The target is a DUF86 domain-containing protein from Chloroflexota.

Target sequence: MVDIQTVIERLEALRVYLAELDRYARYSFDELTSDFVKYRAAERSLQLTAQAIVDIATHIVTADYDTRVQDYRQAIESLGEEGVLPPVFAERLAPIASFRNILVHEYLAIDPVKLYDILIHGRADIEEFGQRIAVYLQDAGDVDNEVSNE

Starting binder sequence: MARRRFTDEERAEMMAEALEILGRRAEEAGGETREEIRRGPKDAEAIIELAIIWLELWLERRRARQ

All structures and effects on binding described here are computed rather than measured, and rest on how a structure prediction model judges the interface.

## Variant 1: F6M+R11E+L59Y

F6M+R11E+L59Y ranks far lower than the starting design, which is the first reference. In that design, the binder's loop residue Phe6 makes a backbone hydrogen bond to target Asp142, Arg11 in helix 1 forms a salt bridge with target Asp139, and Leu59 in helix 3 touches target Ile4. The variant cannot be placed reliably on the target, so its contacts cannot show which substitution is responsible.

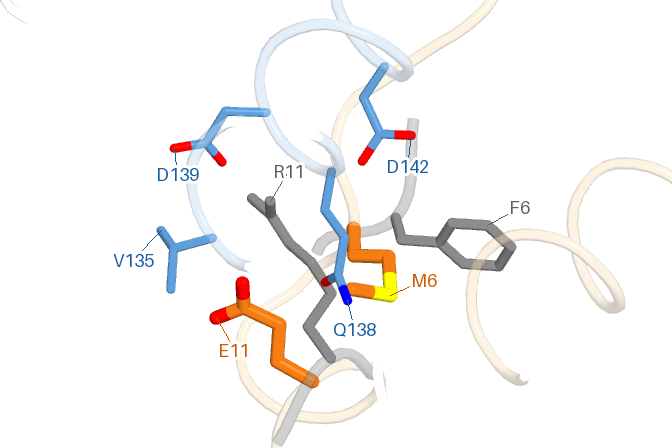
R11E and F6M are overlaid on the reference pose near target Asp139 and Asp142, with old side chains gray, new ones orange and target residues blue. Throughout, dashed lines are the polar contacts of just the one model drawn; only those that persist from model to model count as bonds in the text.

## Variant 2: W54Y

W54Y is inferior by the score. Binder Trp54, in helix 3, lies against target Val135 and Gln138. Tyrosine keeps the Gln138 contact and adds a hydrogen bond to it, but no longer reaches Val135. In this setting, the polar bond apparently does not repay the lost nonpolar packing.

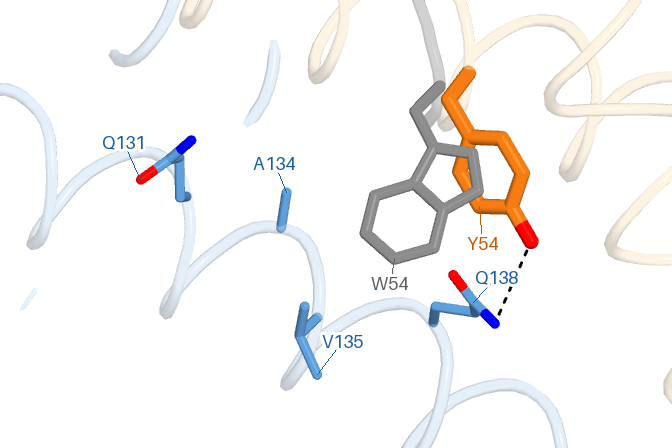
W54Y is shown beside target Val135 and Gln138.

## Variant 3: R3Y+R11T+R62Q

Together, R3Y+R11T+R62Q are expected to hurt binding greatly. In the reference, the binder's loop residue Arg3 rests on target Asn145 and Glu146, Arg11 pairs with target Asp139, and Arg62 in helix 3 grazes target Gly141 and Asp144. The variant yields no dependable pose. Removing three positive charges near this acidic stretch is a plausible cause.

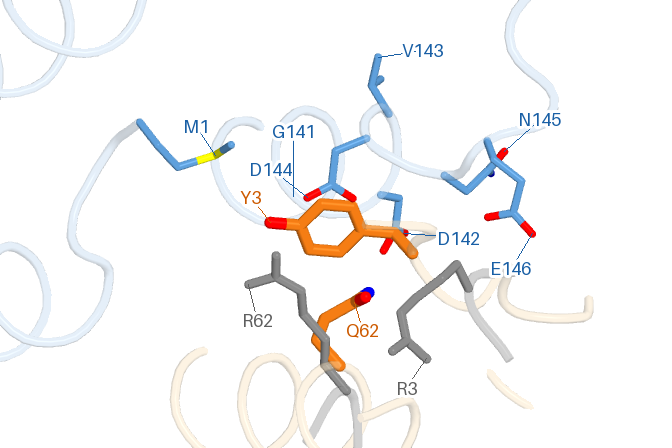
R3Y and R62Q are overlaid on the reference pose beside target Gly141 through Glu146.

## Variant 4: E45A

E45A ranks higher and becomes the reference. Binder Glu45, in helix 3, forms a salt bridge with target Arg15 and touches Ala19. Alanine gives up the bridge, sits against target Leu18 and Ala19, and makes a backbone hydrogen bond to Asp22. A small, uncharged side chain may let the helix settle more snugly here.

The binder's loop also gains contacts: Arg3 and Arg5 bond backbone to backbone with target Asp144 and Asp142, respectively, and Arg4 forms a salt bridge with target Asp142.

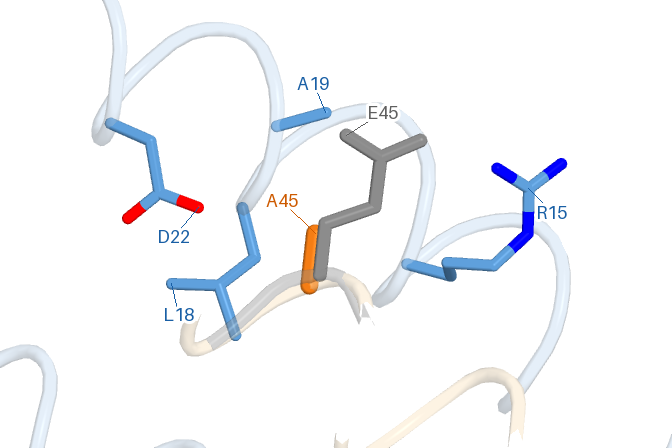
E45A is shown among target Arg15, Leu18, Ala19 and Asp22.

## Variant 5: I47R

I47R leaves the ranking about level and is not kept. Binder Ile47, in helix 3, contacts target Glu127 and Gln131. Arginine adds a salt bridge to Glu127 but leaves Gln131, while binder Trp54 loses target Ala134. The gain and the losses seem to cancel.

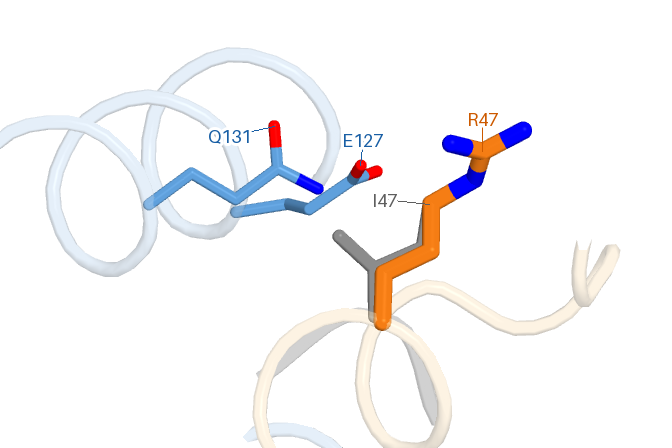
I47R is shown next to target Glu127 and Gln131.

## Variant 6: I21K+E56A+W58F

By the score, I21K+E56A+W58F is inferior. Binder position 21, in helix 1, has no consistent target contact with either side chain. In helix 3, Ala56 removes a negative charge near target Glu12, which should be favorable, whereas Phe58 loses the tryptophan's contact with target Ile4. The loop bonds gained with E45A also disappear. These losses may outweigh the charge relief, though no substitution is tested alone.

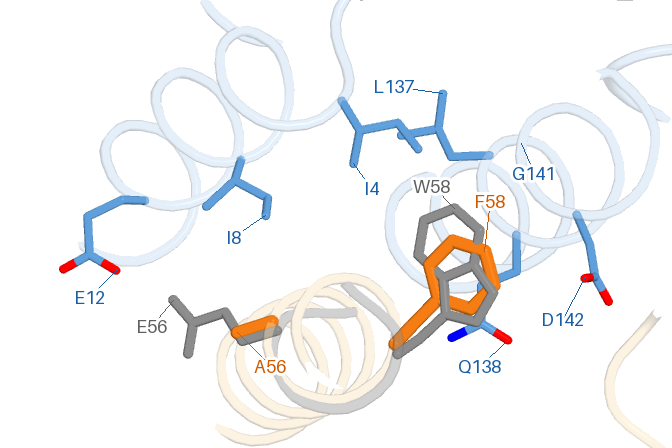
W58F and E56A are shown with target Ile4, Ile8, Glu12 and Gln138.

## Variant 7: W58L

W58L is expected to hurt. The broad ring of binder Trp58 spans target Ile4, Gln138, Gly141 and Asp142, and of these leucine reaches only Gly141. Salt bridges from binder Arg4 and Arg11 are lost as well. The position seems to need a large side chain to cover both the target's helices and its adjoining loop.

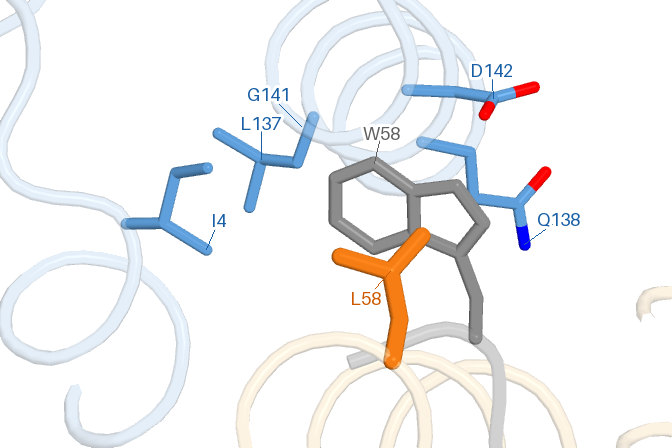
W58L is shown against target Ile4, Gln138, Gly141 and Asp142.

## Variant 8: E49R

The charge reversal E49R ranks lower. Binder Glu49, in helix 3, lies against the positively charged target Arg15. Arginine keeps that contact but brings two like charges together, and their repulsion is the likely cost.

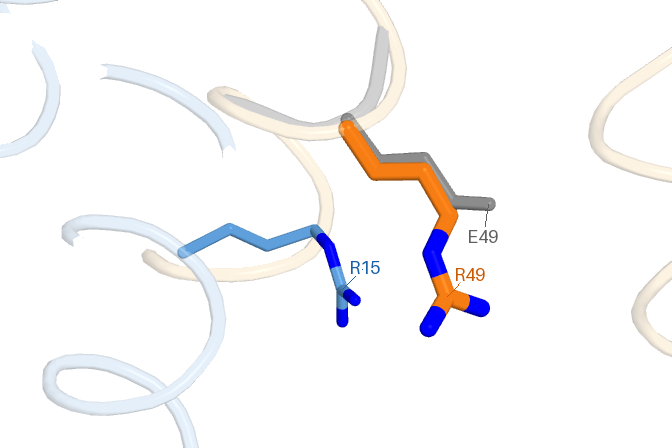
E49R is shown beside target Arg15.

## Variant 9: A2F+A44D+R62N

A2F+A44D+R62N is far inferior by the score. In helix 3, binder Asp44 keeps the alanine's contact with target Leu18 and gains a salt bridge to Arg123, but it also sits near the acidic Asp22 and Glu127. Binder Asn62 loses the arginine's hydrogen bond to the backbone of target Gly141, and Phe2 in the loop gives up target Val143. Several loop bonds vanish too. Repulsion and a looser loop may both contribute.

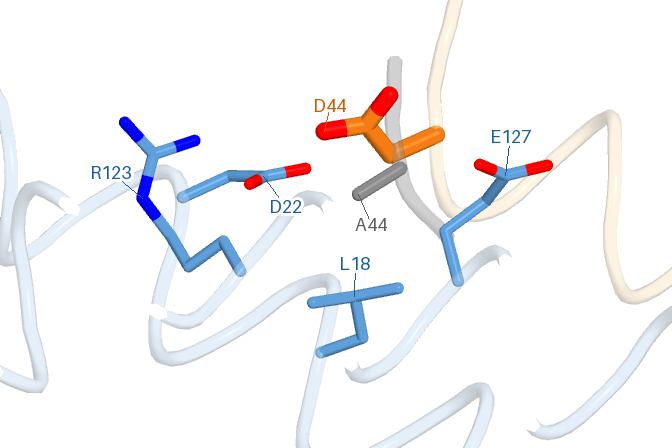
A44D is shown among target Leu18, Asp22, Arg123 and Glu127.

## Variant 10: R4A+I52Y+L55F

With R4A+I52Y+L55F, the design ranks far lower. In the reference, two helix 3 residues fill a largely nonpolar surface: Ile52 meets target Leu11, Glu12 and Arg15, and Leu55 meets target Ile8, Ala134 and Leu137. No reliable complex emerges for the variant. Aromatic rings may be too bulky here, but R4A also removes the side chain that pairs with target Asp142.

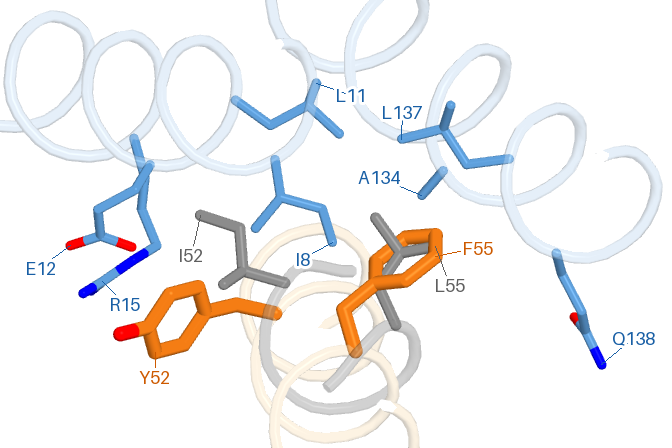
L55F and I52Y are overlaid on the reference pose near target Ile8, Leu11, Ala134 and Leu137.

## Variant 11: I48L

I48L is expected to help and joins E45A in the reference. Binder Ile48, in helix 3, contacts target Arg15, Leu18, Glu127 and Gly130. Leucine exchanges the charged Glu127 for the nonpolar Leu14 and keeps the others. Binder Ala51 also gains target Gln131, and Glu56 gains target Ile8, although some packing by binder Ile52 and Trp54 is lost. Leucine has the same size as isoleucine but branches farther from the backbone, which probably suits the shape of this pocket.

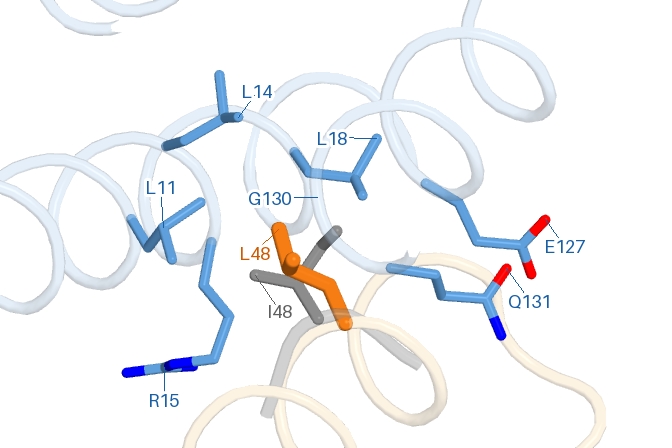
I48L is shown with target Leu14, Arg15, Leu18, Glu127 and Gly130.

## Variant 12: I47R

On the updated reference, I47R again makes little difference and is set aside. Binder Arg47 forms its salt bridge with target Glu127, and a backbone hydrogen bond replaces the isoleucine's packing against Gln131. Elsewhere, binder Arg5 gains salt bridges while Arg11 loses one, and Trp54 leaves target Val135. This looks like another even exchange.

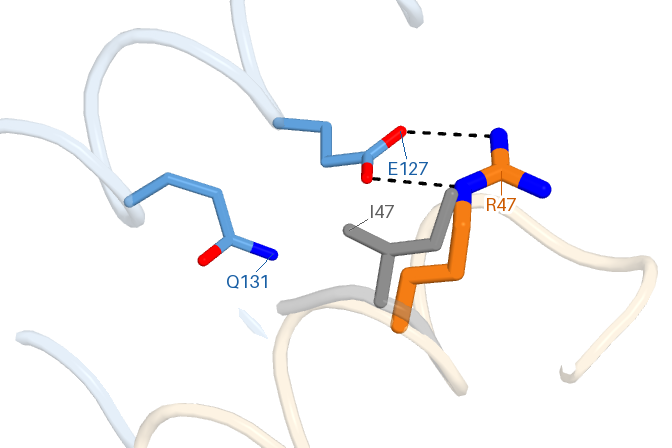
I47R is shown facing target Glu127 and Gln131.

## Variant 13: R11L+I52V+R63K

R11L+I52V+R63K is expected to hurt severely. In the reference, binder Arg11 pairs with target Asp139 and Asp142, Ile52 rests on target Leu11 and Arg15, and Arg63 in helix 3 only brushes target Gln5. The variant's placement is too uncertain to read contacts from. The lost charge at position 11 and the shorter side chain at 52 are both possible causes.

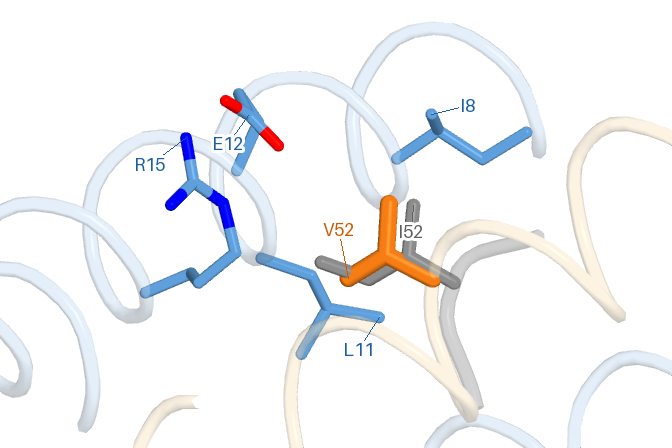
I52V is shown near target Ile8, Leu11, Glu12 and Arg15.

## Variant 14: R62E

R62E alone ranks far lower. Binder Arg62 lies against target Gly141, at the start of an acidic loop. Glutamate puts a negative charge near target Asp142. Binder Arg11 also loses its bridge to target Asp139, and Trp54 comes away from target Val135 and Gln138. Repulsion probably unsettles this whole end of the interface.

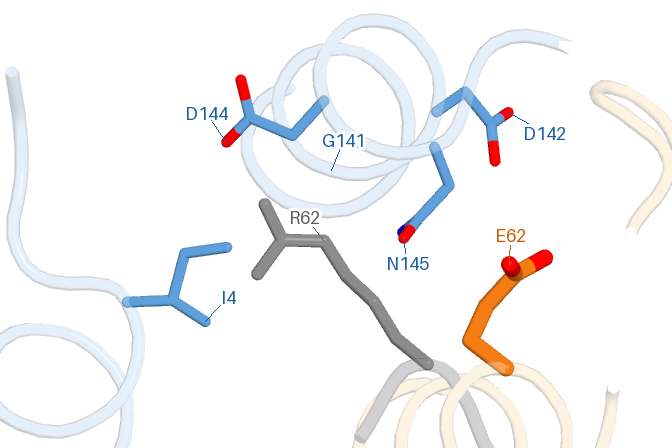
R62E is shown beside target Gly141, Asp142 and Asp144.

## Variant 15: A44P+A51D+W54Y

A44P+A51D+W54Y is superior by the score, and all three substitutions are carried forward. Where binder Ala44 touches only target Leu18, proline also reaches Asp22 and Arg123. Proline is often tolerated near the start of a helix, and its ring adds surface without charge. Farther along helix 3, Asp51 keeps the contact with target Gln131 but lies near the like-charged Glu127, and Tyr54 keeps target Gln138 while losing Val135. Binder Arg11 loses its salt bridges.

Since W54Y alone ranks lower on the starting design, the proline is a tempting explanation, but no variant isolates it.

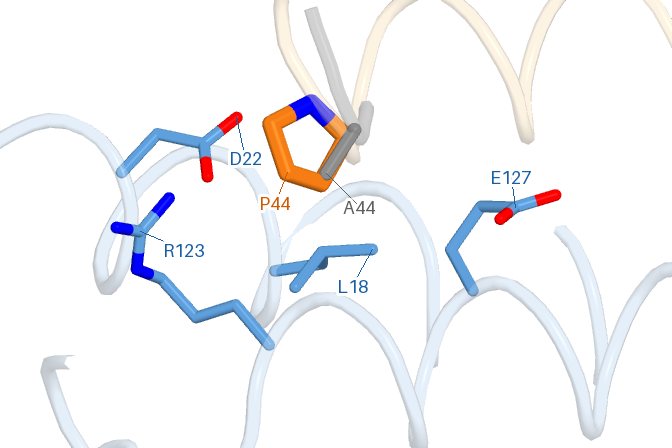
A44P is shown against target Leu18, Asp22 and Arg123.

## Variant 16: R3E+D51L+L55A

R3E+D51L+L55A ranks lower than the new reference. Binder Leu51 removes the charge near target Glu127 and extends from Gln131 to Ala134 and Val135. However, binder Ala55 retains only target Ile8, losing Ala134, Leu137 and Gln138, and Glu3 lacks the arginine's backbone bond to target Val143. Binder Pro44 also leaves its former partners. The helix appears to shift, and the added packing does not seem to cover the losses.

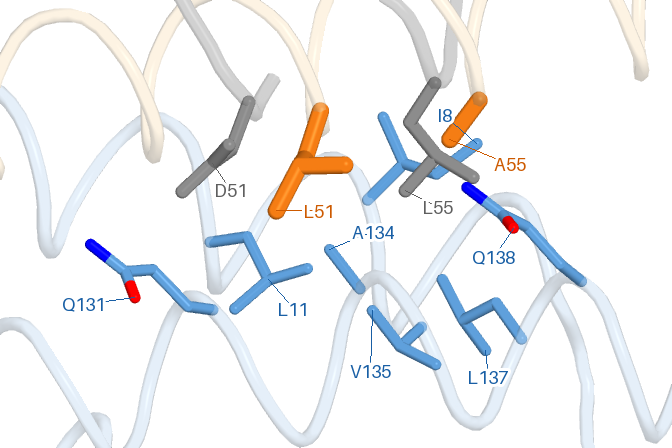
D51L and L55A are shown with target Ile8, Gln131, Ala134, Val135 and Leu137.

## Variant 17: R4E+R5G+L48Y

By the score, R4E+R5G+L48Y is far inferior. In the reference, binder Arg4 touches target Asn145, Arg5 forms salt bridges with target Asp139 and Asp144, and Leu48 fills the pocket by target Leu14 and Leu18. The variant finds no trustworthy pose. Its loop is now more negative, a poor match for the acidic target segment, and tyrosine may overfill the pocket. Either could explain the drop.

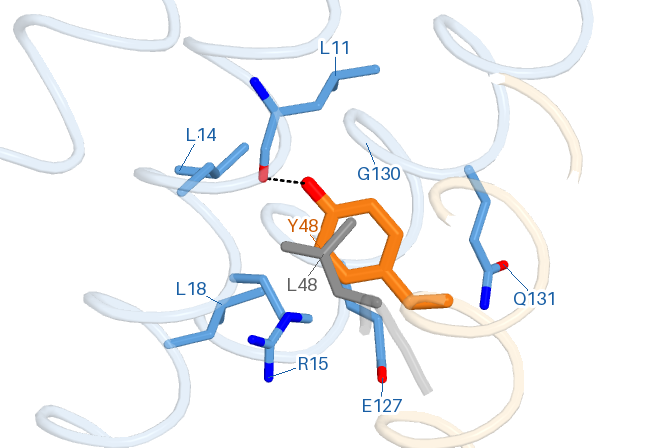
L48Y is shown among target Leu14, Arg15, Leu18 and Gly130.

## Variant 18: D51H

D51H is roughly neutral, so the reference stands. Binder His51 touches target Gln131 just as the aspartate does, without the like charge near Glu127. That repulsion therefore seems to cost little.

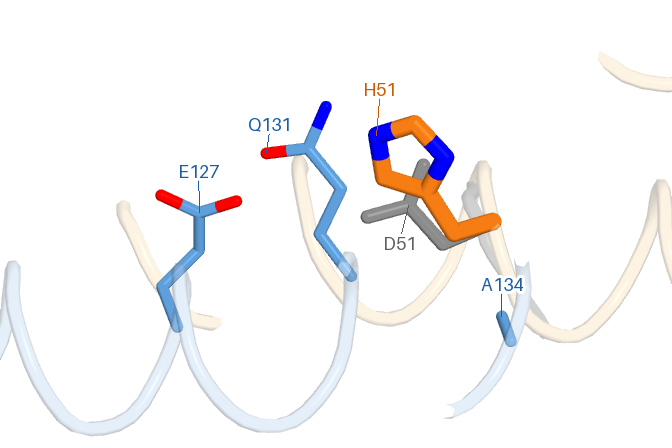
D51H is shown near target Glu127, Gln131 and Ala134.

## The resulting design

The best design is variant 15, which carries A44P+E45A+I48L+A51D+W54Y relative to the start. It ranks far higher than the starting binder, and its interface is predicted with confidence.

Final binder sequence: MARRRFTDEERAEMMAEALEILGRRAEEAGGETREEIRRGPKDPAAILELDIIYLELWLERRRARQ

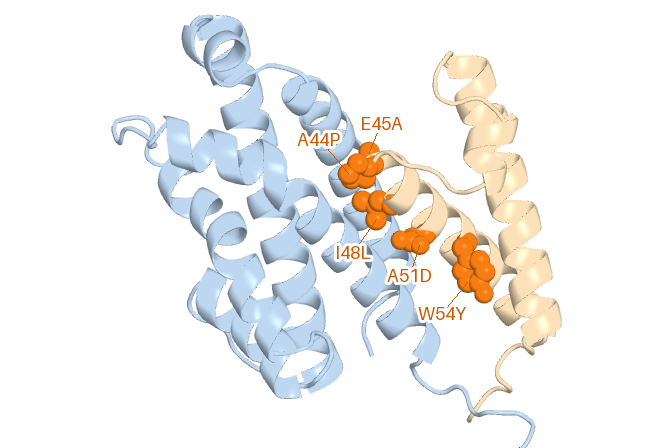
The whole final complex is shown with the target pale blue, the binder pale orange and the side chains that differ from the start as orange spheres.

## What this target wants from a binder

The predictions favor a binder helix that lays a mostly nonpolar face along the target's helices. Leucine at binder position 48 suits the pocket by target Leu14 and Leu18. Binder Ile52 and Leu55 cover target Leu11, Ile8, Ala134 and Leu137, and the large Trp58 spans target Ile4 and Gln138. Shrinking position 58 to leucine is disfavored. So are variants with aromatic rings at 48, 52 or 55, or smaller residues at 52 or 55, although these all carry other substitutions.

Near target Leu18 and Asp22, the predictions prefer compact, uncharged binder residues: alanine at 45 and possibly proline at 44. Binder positions 47 and 51 tolerate some change, and an added salt bridge at 47 brings no clear gain. At 54, tryptophan outranks tyrosine in the only direct comparison, although the best design carries tyrosine.

Around this core, the predictions favor complementary charge: binder Glu49 beside target Arg15, and arginine at 62, probably helped by those in the binder's loop, facing the acidic target stretch from Asp139 to Glu146. The role of binder Arg11 is unresolved, since every combination that replaces it ranks far lower, yet the best design does without its salt bridges. The clearest things to avoid are a positive charge at binder position 49 and, above all, a negative charge at 62.